# Designing a minibinder against nucleoside diphosphate kinase

The target is nucleoside diphosphate kinase: METTLILLKPDCITKGRAGEVIKRFEAAGLKIRGVKMIALSEVVLKEHYAHIASKPFFPEVQSFMQGSPVIALALEGENAIGQVRDLLGPTDSKKAAPGTIRGDFGVDVMVNVVHASDSPENAKLELARFFKDGEIFDYARV

The starting binder is: GKDFFERIVEKYSDEELREILPDFREMLRIGAEDPNAKGANSIDFREAAEVFVEVLERQLRENQ

Here is the predicted structure of the unmutated complex.
């Protein structure tokens, strides 16, 4: 079983899409192992966006991601990373088909509803960034 | 309304944008040549950077 990190971005939260997005993940058979609502700090954002943290436009990215609290999810499935990214559509919402989360609710390549880990290595790093010991649970889903 | 990157580029001078553009082109070039340089968020970063380069190029062309 594979676990991936999800952030419901500020556009998801402020437009009231969180319930529908979570519903789509569960309907696809993904198991919720952890959920947190978080006000993202500058420190965490500089870690998450380390490759652009020194660029002059990073404050714009930070301002967007701090525009509201976000919801972090730990989702488990046999191919959770691939399955979640298939449900989302491509990163650029303008290229995402109707029926995908980004096609239905996204705006562009940054304002795109959901961040999701794109590899097992990144999922491990990102899960550790947002969840502490004891915040990811084992249980049986029926 | 205007896309996220379109709003960003309006806040900078052409001189600043001319400095940013080659930096992102180089980051995309390195990422295409080295799979490990596509590390954390490599799919999302590459797709976002390609869009950003397009927006930068358009803005600089329109301001000439």
């Amino acid at each position: 079983m594979e676990t991936t990190l999800i952030l419901l971005k500020p556009d998801c939260i402020t437009k009231g899409r969180a319930g529908e997005v979570i519903k789509r993940f569960e309907a696809a058979g993904l198991k919720i192992r952890g959920v947190k609502m978080i006000a993202l700090s500058e420190v965490v954002l500089k870690e998450h966006y380390a490759h652009i943290a020194s660029k002059p436009f990073f404050p714009e990215v930070q301002s967007f991601m701090q525009g509201s609290p976000v919801i972090a999810l730990a989702l488990e499935g046999e191919n959770a990373i691939g399955q979640v990214r298939d449900l989302l559509g491509p990163t650029d919402s303008k290229k995402a088909a109707p029926g995908t989360i980004r096609g239905d609710f996204g705006v562009d390549v940054m304002v795109n509803v959901v961040h999701a880990s794109d590899s097992p290595e990144n999922a491990k790093l990102e899960l550790a960034r947002f969840f502490k010991d004891g915040e990811i649970f084992d249980y049986a889903r029926v | 309304g205007k896309d996220f990157f379109e709003r960003i580029v309006e806040k900078y001078s052409d001189e600043e944008l001319r400095e940013i553009l080659p930096d992102f082109r180089e980051m995309l070039r390195i990422g295409a040549e080295d799979p490990n340089a596509k590390g954390a968020n490599s799919i999302d970063f590459r797709e976002a950077a390609e869009v950003f380069v397009e927006v930068l190029e358009r803005q600089l062309r329109e301001n000439q």

All structures and outcomes here are computed predictions, with no experimental confirmation.

1. Asp3Thr leaves predicted binding about the same. In a loop at the binder's N-terminus, Asp3 forms a salt bridge with the target's Lys94 but also lies against its negatively charged Asp108. Threonine keeps the Asp108 contact while shedding both the attraction and the repulsion, which may roughly cancel. The starting design remains the current lead.

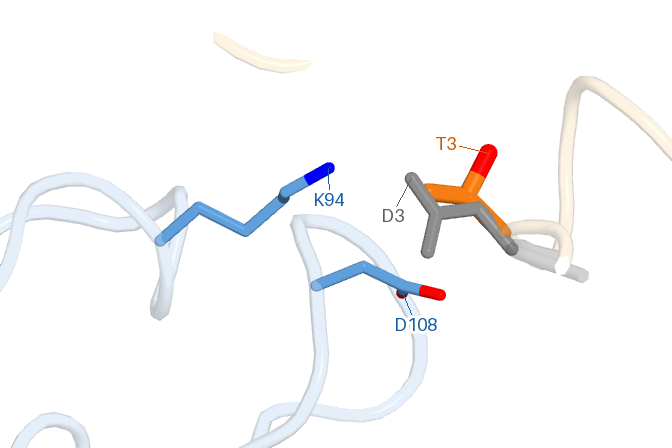
Asp3Thr beside Lys94 and Asp108, with the old side chain in gray, the new one in orange and the target's residues in blue. Throughout, dashed lines are the polar contacts of just the one model drawn; the text goes by what most predictions agree on, which may be fewer bonds.

2. Lys11Ala and Ile43Leu together are predicted to weaken binding, and neither is kept. In the binder's first helix, alanine gives up the packing and salt bridge that Lys11 makes with the target's Glu60. In the third helix, leucine preserves a backbone hydrogen bond to the target's Asp118 but no longer packs against it, although binder Ser42 gains a hydrogen bond there. Either substitution could be responsible.

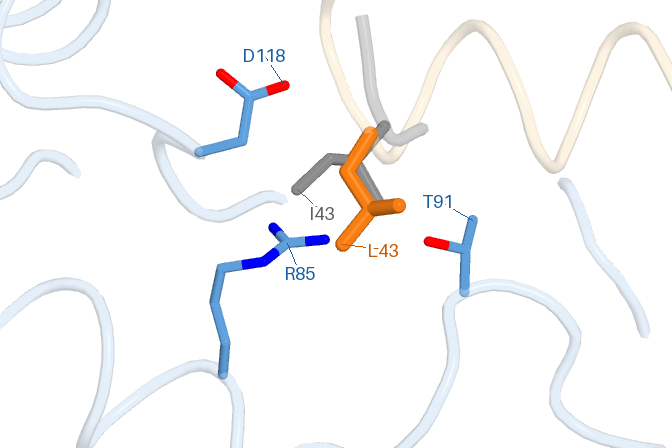
Ile43Leu with the target's Arg85, Thr91 and Asp118.

3. Tyr12Phe is predicted to strengthen binding and becomes the current lead. This residue, in the loop after the first helix, loses its hydrogen bond to the backbone of the target's Pro56, while its ring still rests on Pro56 and Phe57. Binder Met27 also picks up contacts with the target's Ile52 and Lys55. A hydroxyl must shed water to enter an interface, so a plain ring may suit this nonpolar patch better.

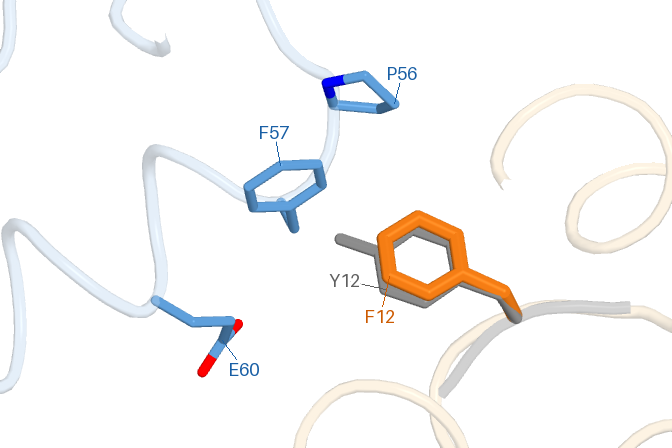
Tyr12Phe next to the target's Pro56, Phe57 and Glu60.

4. Gly39Asn with Ala40Ser gives a predicted loss, so the current lead stands. Both binder loop positions only graze the target's His51, before and after, and binder Met27 loses its contact with the target's Ile52. The local contacts do not explain the result. Glycine allows backbone shapes that most residues resist, so the loop may be strained, but the two substitutions are not tested separately.

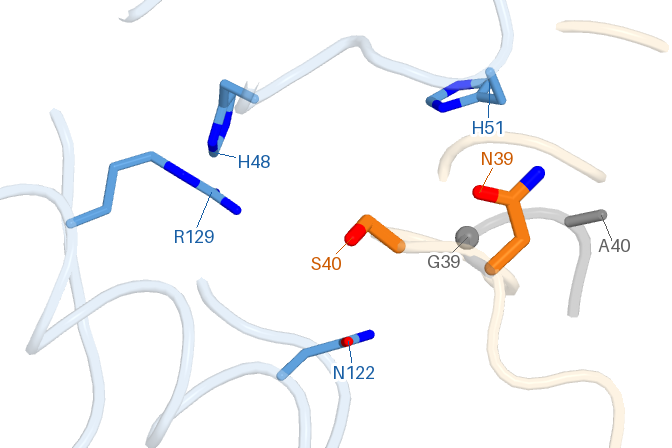
Gly39Asn and Ala40Ser, with the old binder overlaid on the new pose, near the target's His48, His51, Asn122 and Arg129.

5. With Phe12Val, the design is predicted to bind far worse, and phenylalanine stays. Valine still touches the target's Pro56 and Phe57, but the surrounding contacts shift: binder Ile8 meets Phe57, binder Glu16 meets Pro56, and binder Met27 leaves the target's Ile52 and Lys55. The binder's Asp44 also comes close to the like charge of the target's Asp118. A short, branched side chain probably cannot replace the broad face of an aromatic ring, even though both are hydrophobic.

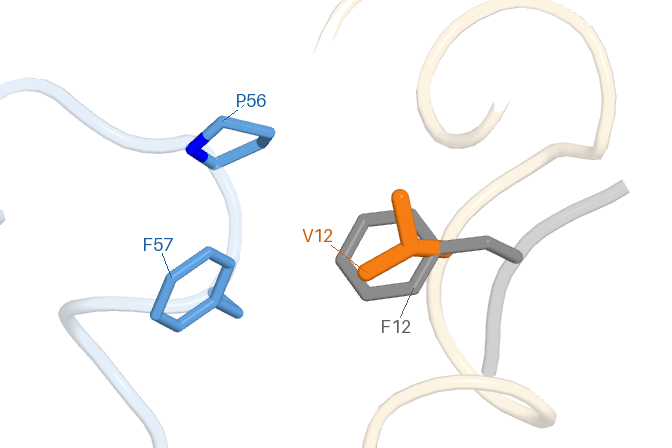
Phe12Val against the target's Pro56 and Phe57.

6. Val51Glu is predicted to weaken binding and is dropped. From the third helix, Val51 makes a nonpolar contact with the target's Val109. Glutamate maintains it but brings a negative charge near the target's Asp92. That repulsion, along with the cost of placing a charge against a hydrophobic side chain, plausibly outweighs new packing of binder Ile43 on target Arg85 and a new salt bridge from binder Asp44 to target Arg102.

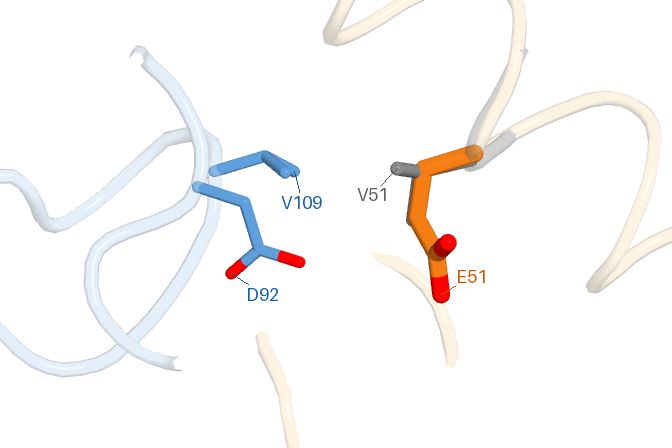
Val51Glu with the target's Asp92 and Val109.

7. Pairing Ile8Leu with Phe24Val brings a predicted gain, and both pass into the current lead. In the first helix, Ile8 touches the target's Glu60, whereas leucine reaches Phe57 as well. In the second helix, the smaller Val24 retains its predecessor's contact with that same ring. Elsewhere, binder Asp23 settles against target Lys55, and binder Phe4 loses touch with target Val111. The pair may fit around Phe57 more comfortably, though neither substitution can be credited alone.

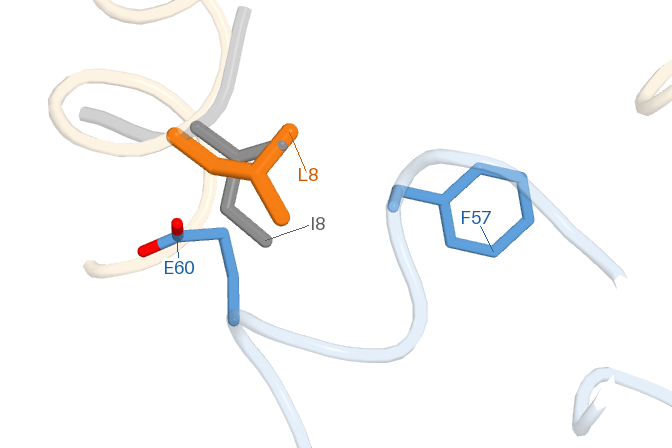
Ile8Leu beside the target's Phe57 and Glu60.

8. The Ala40Ile design is predicted to bind better and takes over as the current lead. Alanine in this binder loop scarcely reaches the target's His51, while isoleucine packs against it. Binder Glu47 also gains a hydrogen bond to the backbone of the target's Asp92. Histidine is polar, but its flat ring offers a good packing surface, and the larger side chain likely fills space that alanine leaves open.

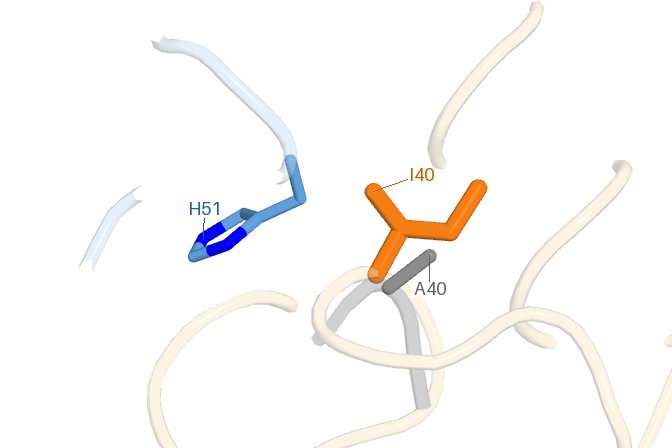
Ala40Ile next to the target's His51.

9. Phe5Met plus Glu47Ser makes little difference to predicted binding, and the pair is not adopted. Methionine in the first helix takes over phenylalanine's contact with the target's Val109. Serine in the third helix still touches the target's Thr91 but loses glutamate's hydrogen bonds to the backbone of Thr91 and Asp92. Binder Phe45 gains contact with target Ile52, while binder Lys11 loses its salt bridge to target Glu60. These polar links may contribute little, or gains may offset losses.

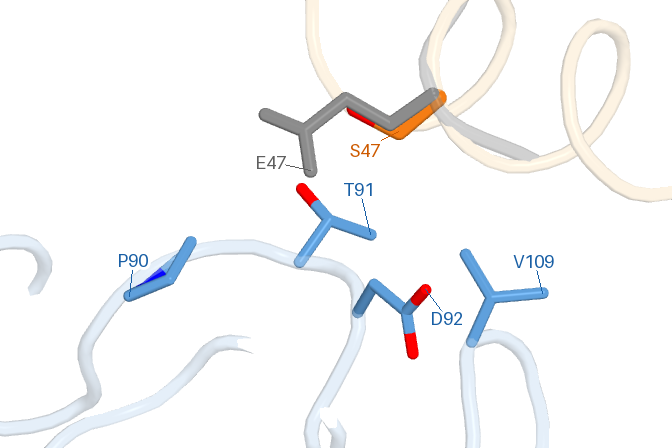
Glu47Ser among the target's Pro90, Thr91, Asp92 and Val109.

10. Asp3Thr, now made on the current lead from design 8, again leaves predicted binding essentially unchanged. As before, the salt bridge to the target's Lys94 disappears along with the repulsion from its Asp108, and packing on Asp108 persists. The substitutions accumulated elsewhere do not seem to alter this balance, and Asp3 stays.

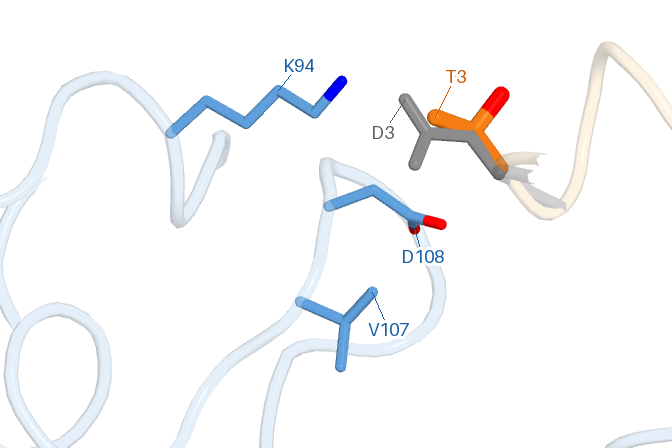
Asp3Thr with the target's Lys94, Val107 and Asp108.

11. Combining Asp3Thr with Ile43Ala is also predicted to be neutral, so the current lead holds. Threonine makes the same trade at the target's Lys94 and Asp108. By now binder Ile43 only brushes the target's Arg85, Thr91 and Asp118, and alanine brushes just Thr91, to which binder Glu47 adds a hydrogen bond. Since Asp3Thr alone changes little, the bulk of Ile43 appears dispensable in this setting.

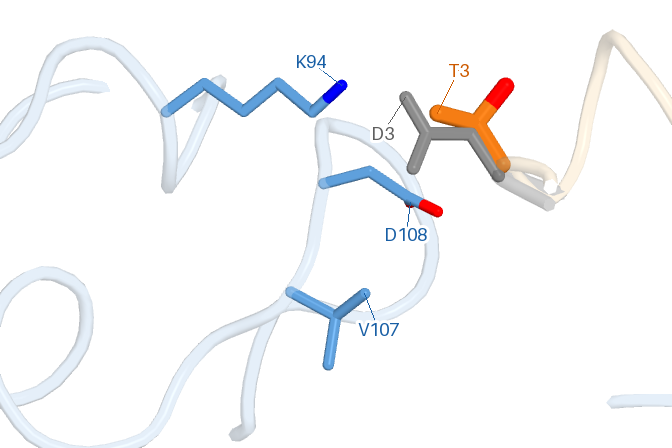
Asp3Thr in the paired design, near the target's Lys94, Val107 and Asp108.

12. Glu47Arg produces no clear predicted gain or loss and is set aside. Arginine lies against the target's Thr91, as glutamate does, but lacks the hydrogen bonds to the backbone of Thr91 and Asp92. Tolerance of a full charge reversal suggests that neither the negative charge nor those bonds are essential, perhaps because water can satisfy the same backbone groups.

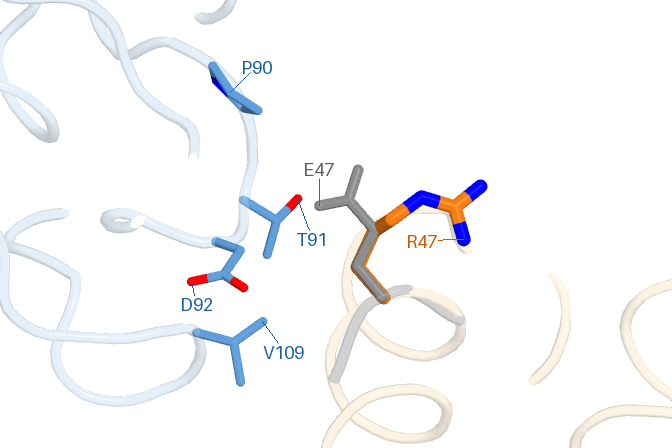
Glu47Arg beside the target's Pro90, Thr91, Asp92 and Val109.

13. Met27Phe and Glu47Tyr together cause a large predicted loss, and both are discarded. In the second helix, Met27 touches the target's Lys55 and Phe57, whereas phenylalanine touches Ile52 and Lys55. Tyr47 stays against the target's Thr91 without glutamate's hydrogen bonds. New contacts from binder Ile43 to target Asp118 and from binder Phe45 to target Ile52 do not compensate. The tolerance of serine and arginine at position 47 casts suspicion on the rigid ring at 27, but tyrosine could carry its own cost.

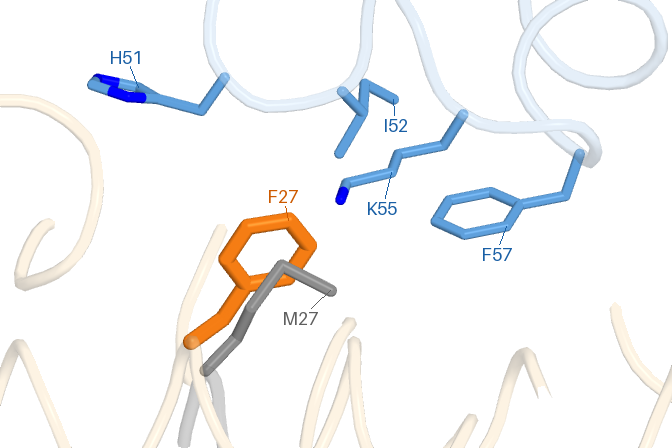
Met27Phe among the target's His51, Ile52, Lys55 and Phe57.

14. Phe12Asp is predicted to weaken binding, leaving the current lead in place. Aspartate makes no lasting contact with the target, so the packing on its Pro56 and Phe57 is gone, and binder Lys11 stops packing against target Glu60. A small, charged side chain is presumably a poor partner for this nonpolar patch. The contacts do not settle why valine, which stayed in touch with the patch in an earlier design, brought the larger predicted loss.

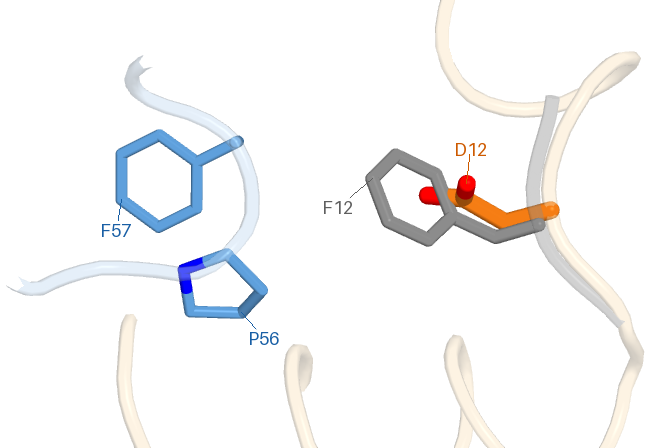
Phe12Asp with the target's Pro56 and Phe57.

15. The design carrying Phe4Ile and Asp44Ile is predicted to bind far worse and is not kept. In the current lead, Phe4 of the first helix nestles among the target's Glu60, Val61, Phe64 and Met110, with a backbone hydrogen bond to Asp108. Asp44 of the third helix forms a salt bridge with the target's Arg85 and a hydrogen bond with its Thr91. The altered binder cannot be placed reliably on the target, so its contacts are unknown. Removing the ring, the charge or both could account for the loss.

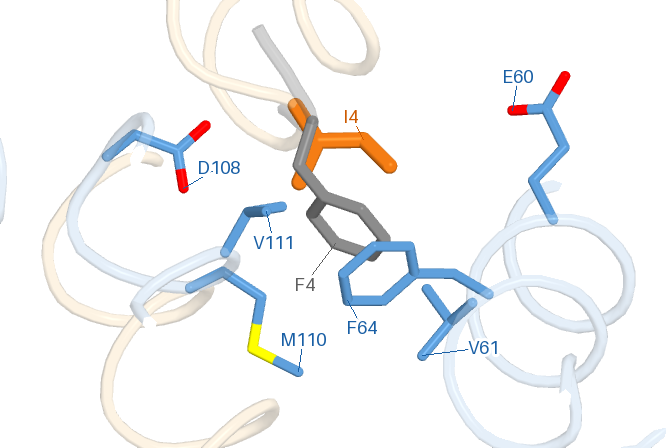
Phe4Ile with the target's Glu60, Val61, Phe64, Asp108, Met110 and Val111.

16. After Asp3Glu, predicted binding stays about level. The longer side chain keeps the salt bridge to the target's Lys94, packs against both Lys94 and Asp108, and avoids the close approach of like charges. That looks like a tidier arrangement, yet it brings no clear benefit, suggesting that this position has little influence. The current lead retains aspartate.

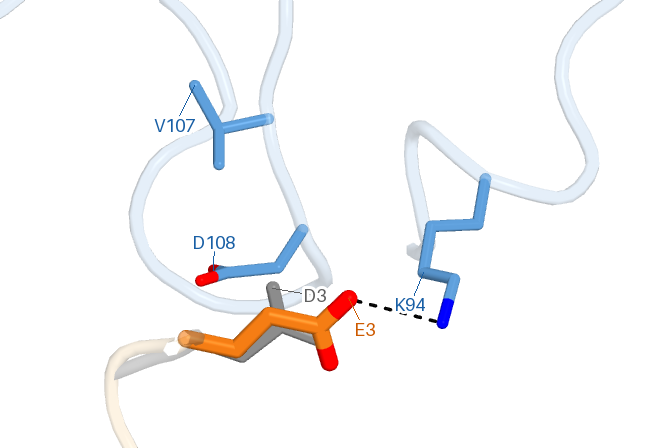
Asp3Glu next to the target's Lys94, Val107 and Asp108.

17. Glu50Lys is predicted to leave binding much as it is and is not carried forward. Neither side chain at this third-helix position makes sustained contact with the target, which probably explains why the charge can be reversed. Binder Glu47 loses its hydrogen bonds to the backbone of the target's Thr91 and Asp92, another sign that they are optional.

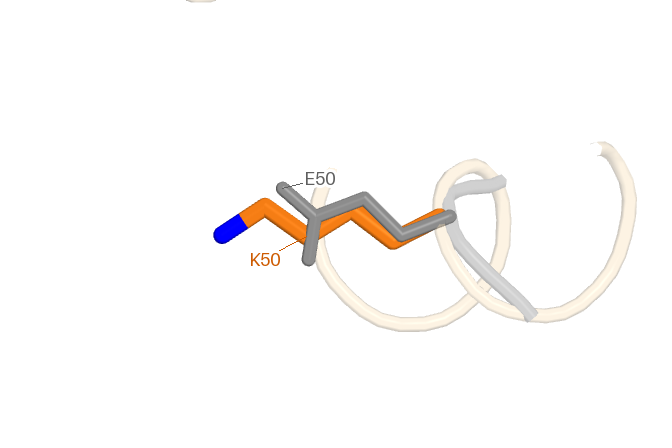
Glu50Lys, with no target residue near enough to be drawn.

The best design overall is design 8, which carries Ile8Leu, Tyr12Phe, Phe24Val and Ala40Ile and is predicted to bind far better than the start, with a confidently modelled interface.

Its sequence is: GKDFFERLVEKFSDEELREILPDVREMLRIGAEDPNAKGINSIDFREAAEVFVEVLERQLRENQ

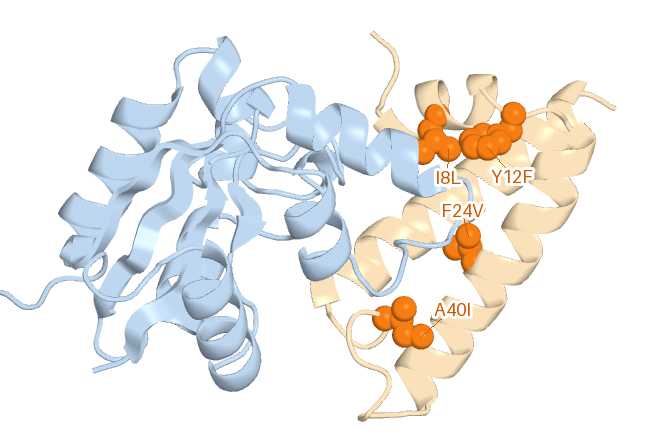
The whole final complex, with the target in pale blue, the binder in pale orange and the side chains that differ from the start as orange spheres.

The predictions favor a binder that covers the target's Pro56 and Phe57 with well-fitted nonpolar side chains. Binder Leu8, Phe12, Ile20, Val24, Met27 and Phe52 all gather around Phe57. Position 12 gives the clearest lesson: phenylalanine is preferred to tyrosine, valine and aspartate. Leucine at 8 and valine at 24 are favored as a pair, and isoleucine is preferred to alanine at 40, where it joins binder Phe45 against the target's His51.

Beyond that patch, the modelled interface rests on binder Phe4 against the target's Val61, Phe64 and Met110, and on nonpolar residues at binder positions 5, 48 and 51 against the target's Val109. Binder Lys11, Asp23, Lys38 and Asp44 meet opposite charges on the target's Glu60, Lys55, Glu121 and Arg85, respectively, though none of these binder residues is substituted alone. Binder positions 3, 47 and 50 tolerate changes of charge.

The predictions argue against giving up the ring at binder position 12 or placing a negative charge at 51, near the target's Asp92. They also disfavor Lys11Ala with Ile43Leu and Gly39Asn with Ala40Ser, and strongly disfavor Met27Phe with Glu47Tyr and Phe4Ile with Asp44Ile, so the cautious choice is to keep an aromatic ring at 4, a flexible methionine at 27 and an acidic side chain at 44.